The target is [ribosomal protein bS18]-alanine N-acetyltransferase from Thermodesulfobacterium.

Target sequence: MSKIEELQQEEDLKFIAWLEKELFEEPWDYQTLWAEFKNPFSKIWILKHQEEKLGYLIFRQILDEAEILRIGIKKEHQKKGLGTFLLNEFLRYLKTNGLKKIHLELRVDNQPALKLYQKMGFQEVYLRKGYYQNTDALVMTKTL

Starting minibinder sequence: DPELDALIREVDRQRNELDADDDEASDRLIDLVVDVLERYGAGENLALVFSVFRALSLEHQIELIERLREVKDAQEAAEAAAQ

All structures and binding outcomes described here are computed predictions, not measurements.

## Step 1: Phe50 to leucine

The first mutation puts leucine in place of Phe50, on the binder's third helix. The phenylalanine lies against a patch of target strands made up of Arg60, Ile62, Glu65, Ala66, Glu67 and His103. Grafting leucine onto the starting design loosens its predicted grip.

Leucine reaches only Ile62, Glu67 and His103 of that patch. It is still hydrophobic, but probably cannot cover the surface as a broad, flat ring does. Phe50 stays.

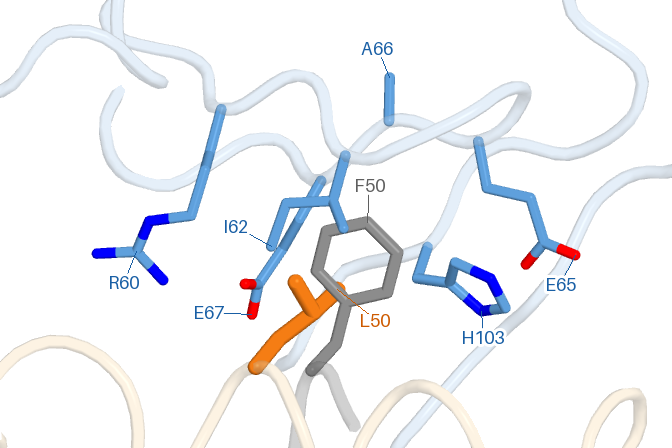
Leucine (orange) in place of binder Phe50 (gray), with target Arg60, Ile62, Glu67 and His103 among the residues in blue. Here and below, any dashes link polar atoms that lie close in one sampled model; a bond that most other predictions lack is treated as absent in the text.

## Step 2: Arg54 to tyrosine

On the same helix, tyrosine goes in place of Arg54, which only grazes target Arg60. The mutation leaves predicted affinity about where it was.

The tyrosine rests against target Tyr131, while binder Asp12 and Ala47 gain contacts with target Arg128 and His103, respectively. These additions bring no evident benefit, so counting contacts would mislead here. Arg54 is kept.

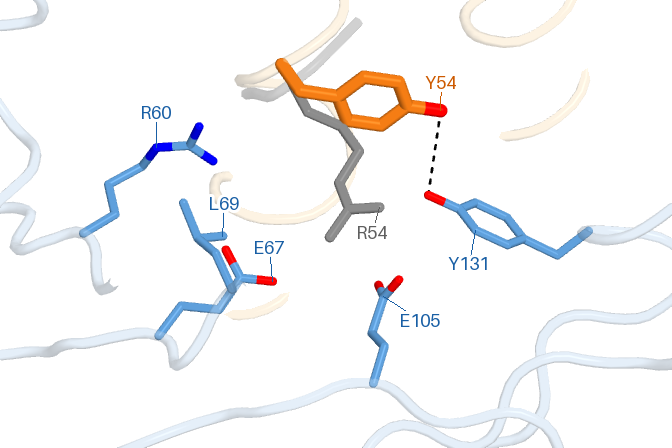
Tyrosine in place of binder Arg54, with target Arg60, Glu67, Glu105 and Tyr131.

## Step 3: Phe50 to lysine

This step tries lysine in place of Phe50, the binder ring that spans target Arg60, Ile62, His103 and their neighbors. The predicted effect on binding is strongly unfavorable.

The variant cannot be placed on the target with confidence, so no new contacts can be trusted. Target Glu65 and Glu67 might seem to invite a positive charge, but losing the ring and stripping water from lysine probably cost more than any attraction repays. The mutation is dropped.

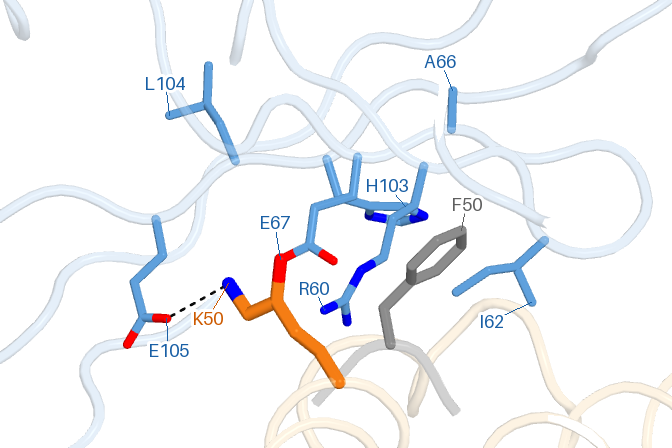
Lysine in place of binder Phe50, with target Arg60, Ile62, Glu67 and His103.

## Step 4: Leu58 to valine

On the binder's fourth helix, valine goes in place of Leu58, which leans on Pro40 in a target loop. The computed outcome is no real change in binding.

Valine still meets that proline, although binder Arg69 loses touch with target Leu63. A shorter nonpolar side chain appears sufficient here, but offers no advantage, and Leu58 remains.

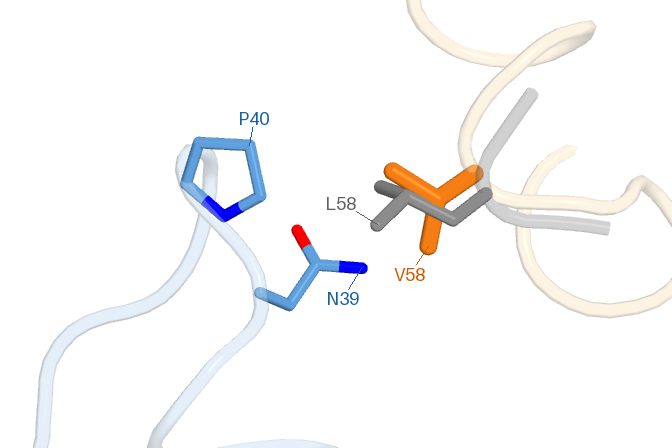
Valine in place of binder Leu58, with target Asn39 and Pro40.

## Step 5: Leu46 to glutamate

Next comes glutamate in place of Leu46, a third-helix binder residue that sits against target Glu65. Modelling suggests essentially unchanged binding.

The glutamate keeps that contact while bringing its negative charge close to target Asp64 and Glu65. Like charges repel, so the tolerance may mean that water screens this spot. Leu46 is retained.

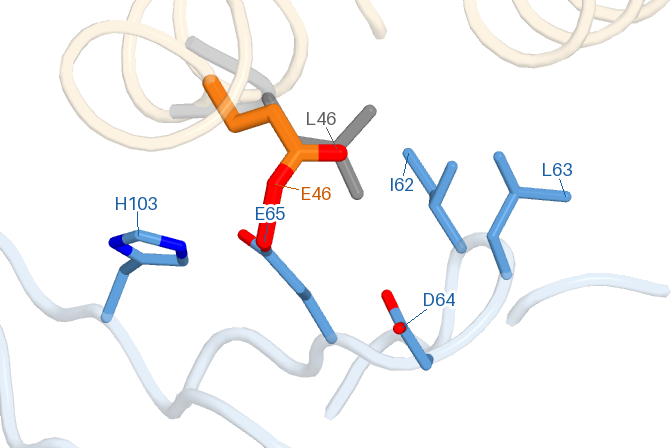
Glutamate in place of binder Leu46, with target Asp64, Glu65 and His103.

## Step 6: Phe53 to tyrosine

Here the binder's third helix carries tyrosine in place of Phe53, whose ring nestles among target Phe41, Arg60 and Ile62. The predicted interaction suffers.

Tyrosine touches the same residues, but binder Phe50 loses its contact with target Arg60. The only chemical addition is a hydroxyl, which may be awkward to bury and may disturb the neighboring ring. Phe53 stays.

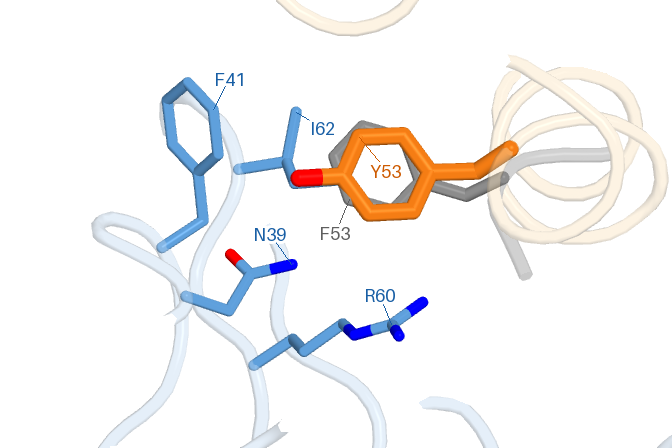
Tyrosine in place of binder Phe53, with target Asn39, Phe41, Arg60 and Ile62.

## Step 7: Ile65 to valine

Valine goes in place of Ile65, which projects from the binder's fourth helix onto target Phe41 and Ile62. Making this change improves the working design's modelled grip.

Valine keeps target Phe41 and meets Leu63 instead of Ile62, while binder Ala47 comes against target His103. Removing one carbon while staying hydrophobic may let the helices settle more comfortably on the target. Val65 joins the working design.

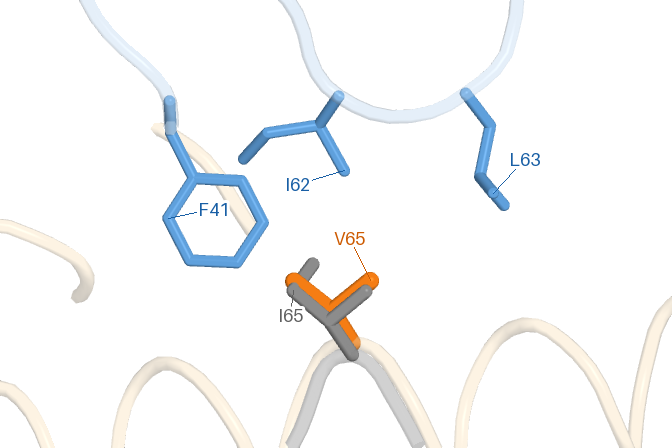
Valine in place of binder Ile65, with target Phe41, Ile62 and Leu63.

## Step 8: Val65 to serine

The binder now takes serine in place of Val65, which touches target Phe41 and Leu63. The mutation compromises predicted affinity.

Serine holds on to target Phe41 alone. Read alongside the previous step, this suggests that the position suits a compact nonpolar group, and that serine is too small, too polar or both. Val65 is kept.

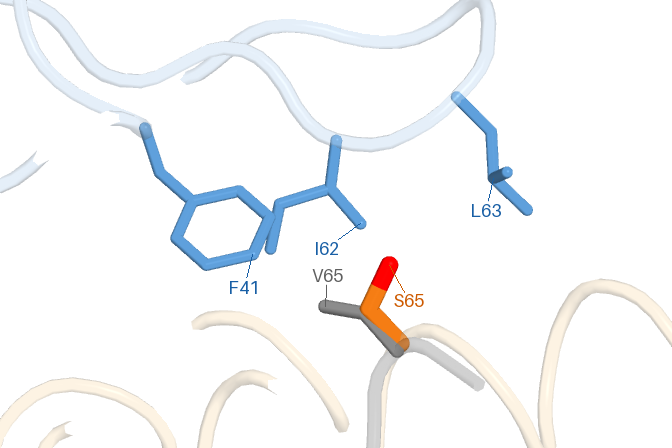
Serine in place of binder Val65, with target Phe41, Ile62 and Leu63.

## Step 9: Lys72 to methionine

Farther along the binder's fourth helix, methionine goes in place of Lys72, which forms a salt bridge with target Asp64. The expected effect on binding is negligible.

Methionine gives up the charge pair and merely brushes target Leu63. Exposed salt bridges often contribute little because water competes for both partners, and that may apply here. Lys72 remains.

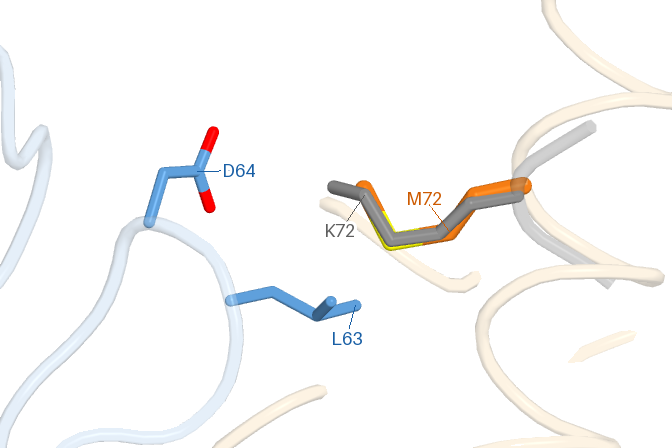
Methionine in place of binder Lys72, with target Leu63 and Asp64.

## Step 10: Phe50 to lysine, with Val65

Lysine in place of Phe50 returns, now in a binder carrying Val65. The ring still covers target Arg60, Ile62, Glu65, Ala66, Glu67 and His103. The predicted outcome is a large loss of binding.

Again, no reliable bound arrangement emerges. The gain at position 65 apparently cannot make up for replacing this ring with a flexible, charged chain, and Phe50 stays.

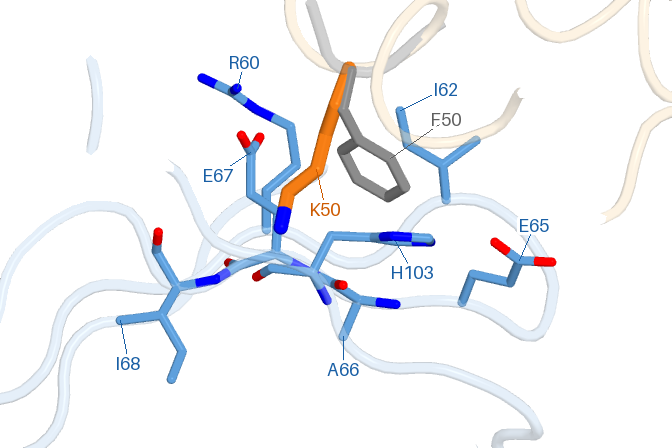
Lysine in place of binder Phe50, overlaid on the earlier design's pose, with target Arg60, Ile62, Glu67 and His103.

## Step 11: Leu58 to valine, with Val65

Valine in place of Leu58 is also repeated in the Val65 binder, where the leucine still rests on target Pro40. The calculation suggests much the same binding.

The proline contact survives, while binder Ala47 parts from target His103. That contact appeared in step 7, so its harmless loss hints that it was not the main source of that gain. Leu58 is retained.

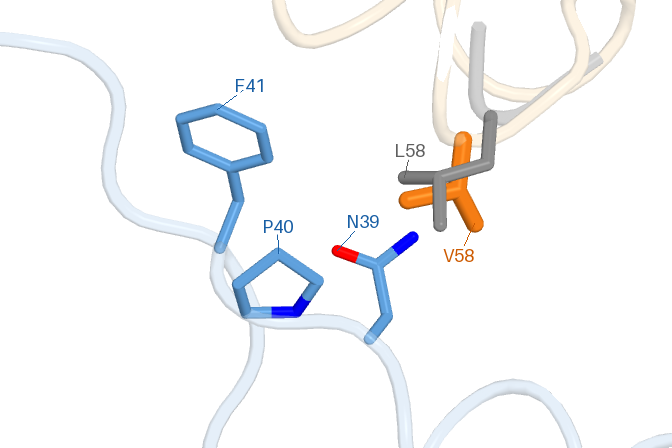
Valine in place of binder Leu58, with target Asn39, Pro40 and Phe41.

## Step 12: Ala47 to tryptophan

This step puts tryptophan in place of Ala47, on the binder's third helix, where the small side chain touches only target His103. The modelled interaction benefits.

Tryptophan keeps that contact and extends to target Tyr126 and Val139. Its large ring system probably covers strand surface that alanine's methyl group leaves open. Trp47 is carried forward with Val65.

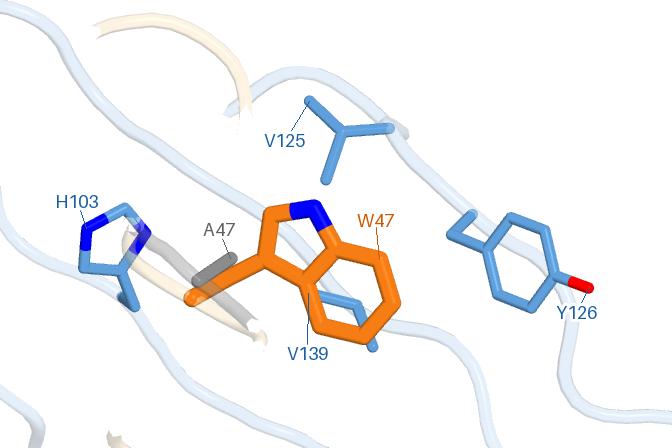
Tryptophan in place of binder Ala47, with target His103, Val125, Tyr126 and Val139.

## Step 13: Ser51 to alanine

One helical turn along the binder, alanine goes in place of Ser51, which just reaches target Arg128. The swap leaves the working design's predicted grip about the same.

Alanine makes only glancing contact with target Glu105 and Arg128. The serine hydroxyl seems to contribute little, and both residues are probably too short to engage this surface. Ser51 stays.

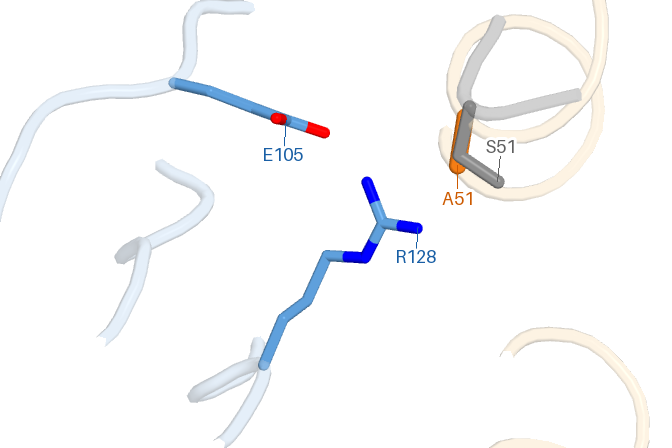
Alanine in place of binder Ser51, with target Glu105 and Arg128.

## Step 14: Arg69 to lysine

The binder's fourth helix receives lysine in place of Arg69, which lies against target Leu63. The mutation has little effect on computed affinity.

Lysine makes the same contact. Both side chains carry their charge at the end of a hydrocarbon stalk, which is plausibly the part that the leucine meets. Arg69 is kept.

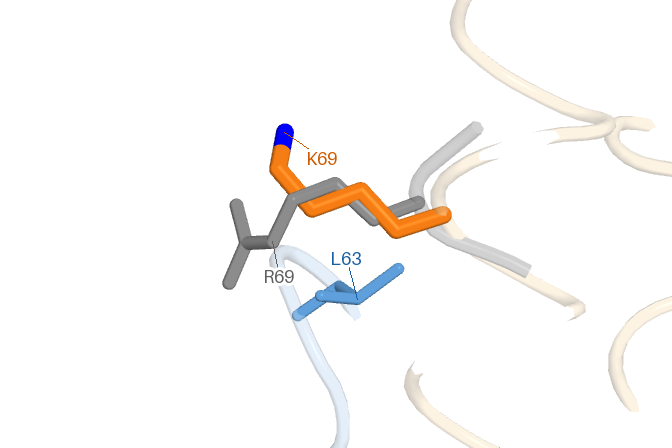
Lysine in place of binder Arg69, with target Leu63.

## Step 15: Asp5 to glutamate

On the binder's first helix, glutamate goes in place of Asp5, which skims target Tyr126. The predicted effect on binding is neutral.

The longer acid also hardly meets that tyrosine, so the position is probably peripheral. A hydrogen bond appears between binder Arg15 and target Tyr131 without evident benefit, and Asp5 remains.

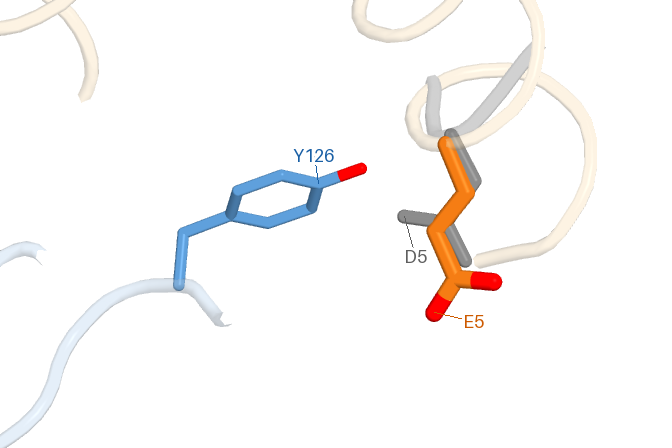
Glutamate in place of binder Asp5, with target Tyr126.

## Step 16: Phe50 to histidine

Now histidine stands in place of Phe50, the binder's cover for the target strands around Ile62 and His103. The computed outcome is a loss of binding.

Histidine lies against target Arg60, Ile62 and Glu67, with a backbone hydrogen bond to Arg60 and another hydrogen bond to Glu67, but abandons Glu65, Ala66 and His103. Binder Lys72 gains a salt bridge to target Glu65. These polar links apparently cannot replace the coverage of a larger, nonpolar ring. Phe50 stays.

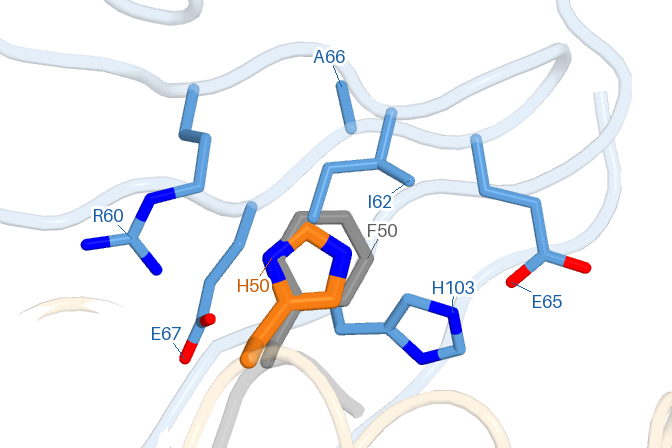
Histidine in place of binder Phe50, with target Arg60, Ile62, Glu65, Glu67 and His103.

## Step 17: Ser51 to glutamate

The binder next carries glutamate in place of Ser51, with its faint contact to target Arg128. Modelling points to similar binding.

Glutamate forms a salt bridge with that arginine and touches target Val139, but sits near the target's acidic Glu67 and Glu105. Binder Trp47 gains target Val125, while binder Arg15 and Val65 lose target Tyr131 and Leu63, respectively. The gains and penalties may cancel. Ser51 is retained.

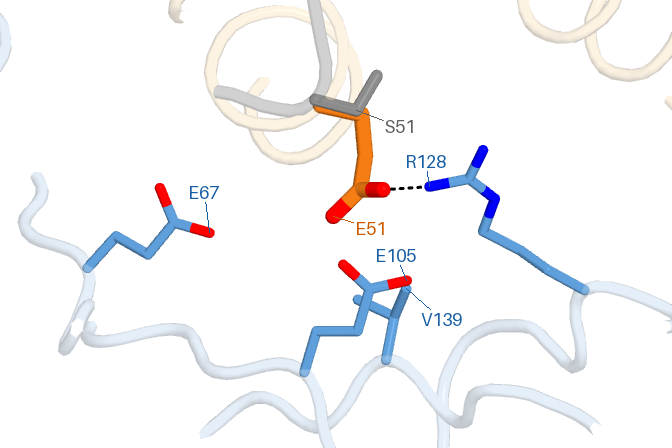
Glutamate in place of binder Ser51, with target Glu67, Glu105, Arg128 and Val139.

## Step 18: Ser51 to leucine

Leucine goes in place of Ser51, the same short binder residue at the edge of target Arg128. The predicted interaction strengthens.

Leucine lies against the arginine. On the binder's first helix, Asp12 now rests on and hydrogen-bonds to target Tyr126, and Asn16 hydrogen-bonds to target Arg128. Binder Arg15 and Val65 again lose target Tyr131 and Leu63.

Leucine offers more reach than serine or alanine without glutamate's charge, which may steady the arginine and help the first helix engage. Leu51 enters the working design.

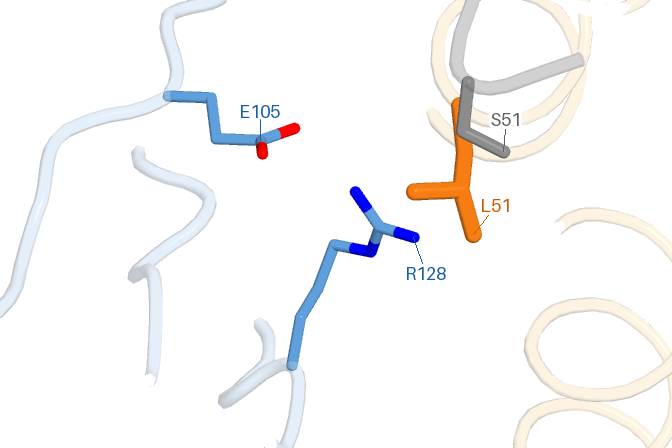
Leucine in place of binder Ser51, with target Glu105 and Arg128.

## Step 19: Arg54 to glycine

This mutation puts glycine in place of Arg54, which in the current binder leans on target Trp28. Removing the side chain leaves the modelled grip about as it was.

Glycine loses that contact and scarcely reaches target Arg60. As tyrosine was also tolerated, this side chain probably contributes little. The mutation is not adopted.

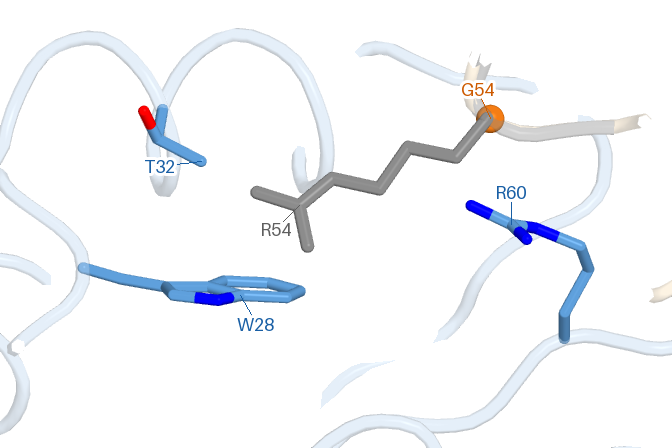
Glycine in place of binder Arg54, with target Trp28, Thr32 and Arg60.

## The final design and what the target wants

The best design overall comes from step 18, with tryptophan in place of Ala47, leucine in place of Ser51 and valine in place of Ile65. It is predicted to bind far better than the start, and its interface is modelled with confidence.

Final sequence: DPELDALIREVDRQRNELDADDDEASDRLIDLVVDVLERYGAGENLWLVFLVFRALSLEHQIELVERLREVKDAQEAAEAAAQ

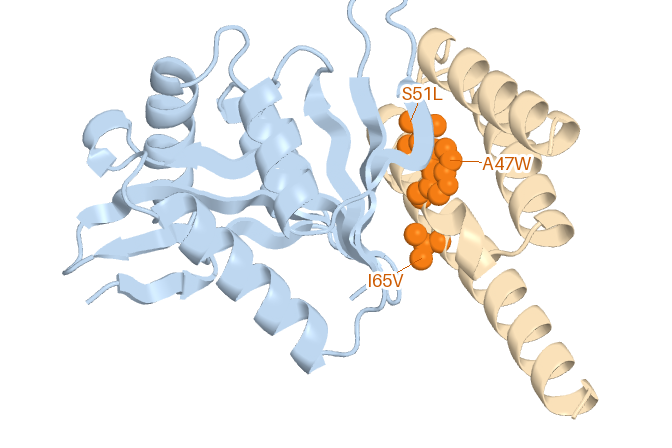
The final complex, with the target pale blue, the binder pale orange, and binder Trp47, Leu51 and Val65 as orange spheres.

The predictions favor a hydrophobic face on the binder's third and fourth helices. Phenylalanine is preferred at position 50, over the target's strands, and at 53, among target Phe41, Arg60 and Ile62. Around these, they favor a large aromatic at 47 that reaches target His103 and Tyr126, a leucine-sized nonpolar group at 51 against target Arg128, and a compact hydrophobe at 65 beside target Phe41. Polar links from binder Asp12 and Asn16 to the target's Tyr126 and Arg128 region accompany this face, though no mutation tests them directly.

Binder positions 5, 46, 54, 58, 69 and 72 tolerate the replacements tried. The predictions argue most strongly against lysine at 50, and also against leucine or histidine there, tyrosine at 53 and serine at 65. At the center of this interface, they favor keeping well-fitted nonpolar contact over trading it for hydrogen bonds or charge.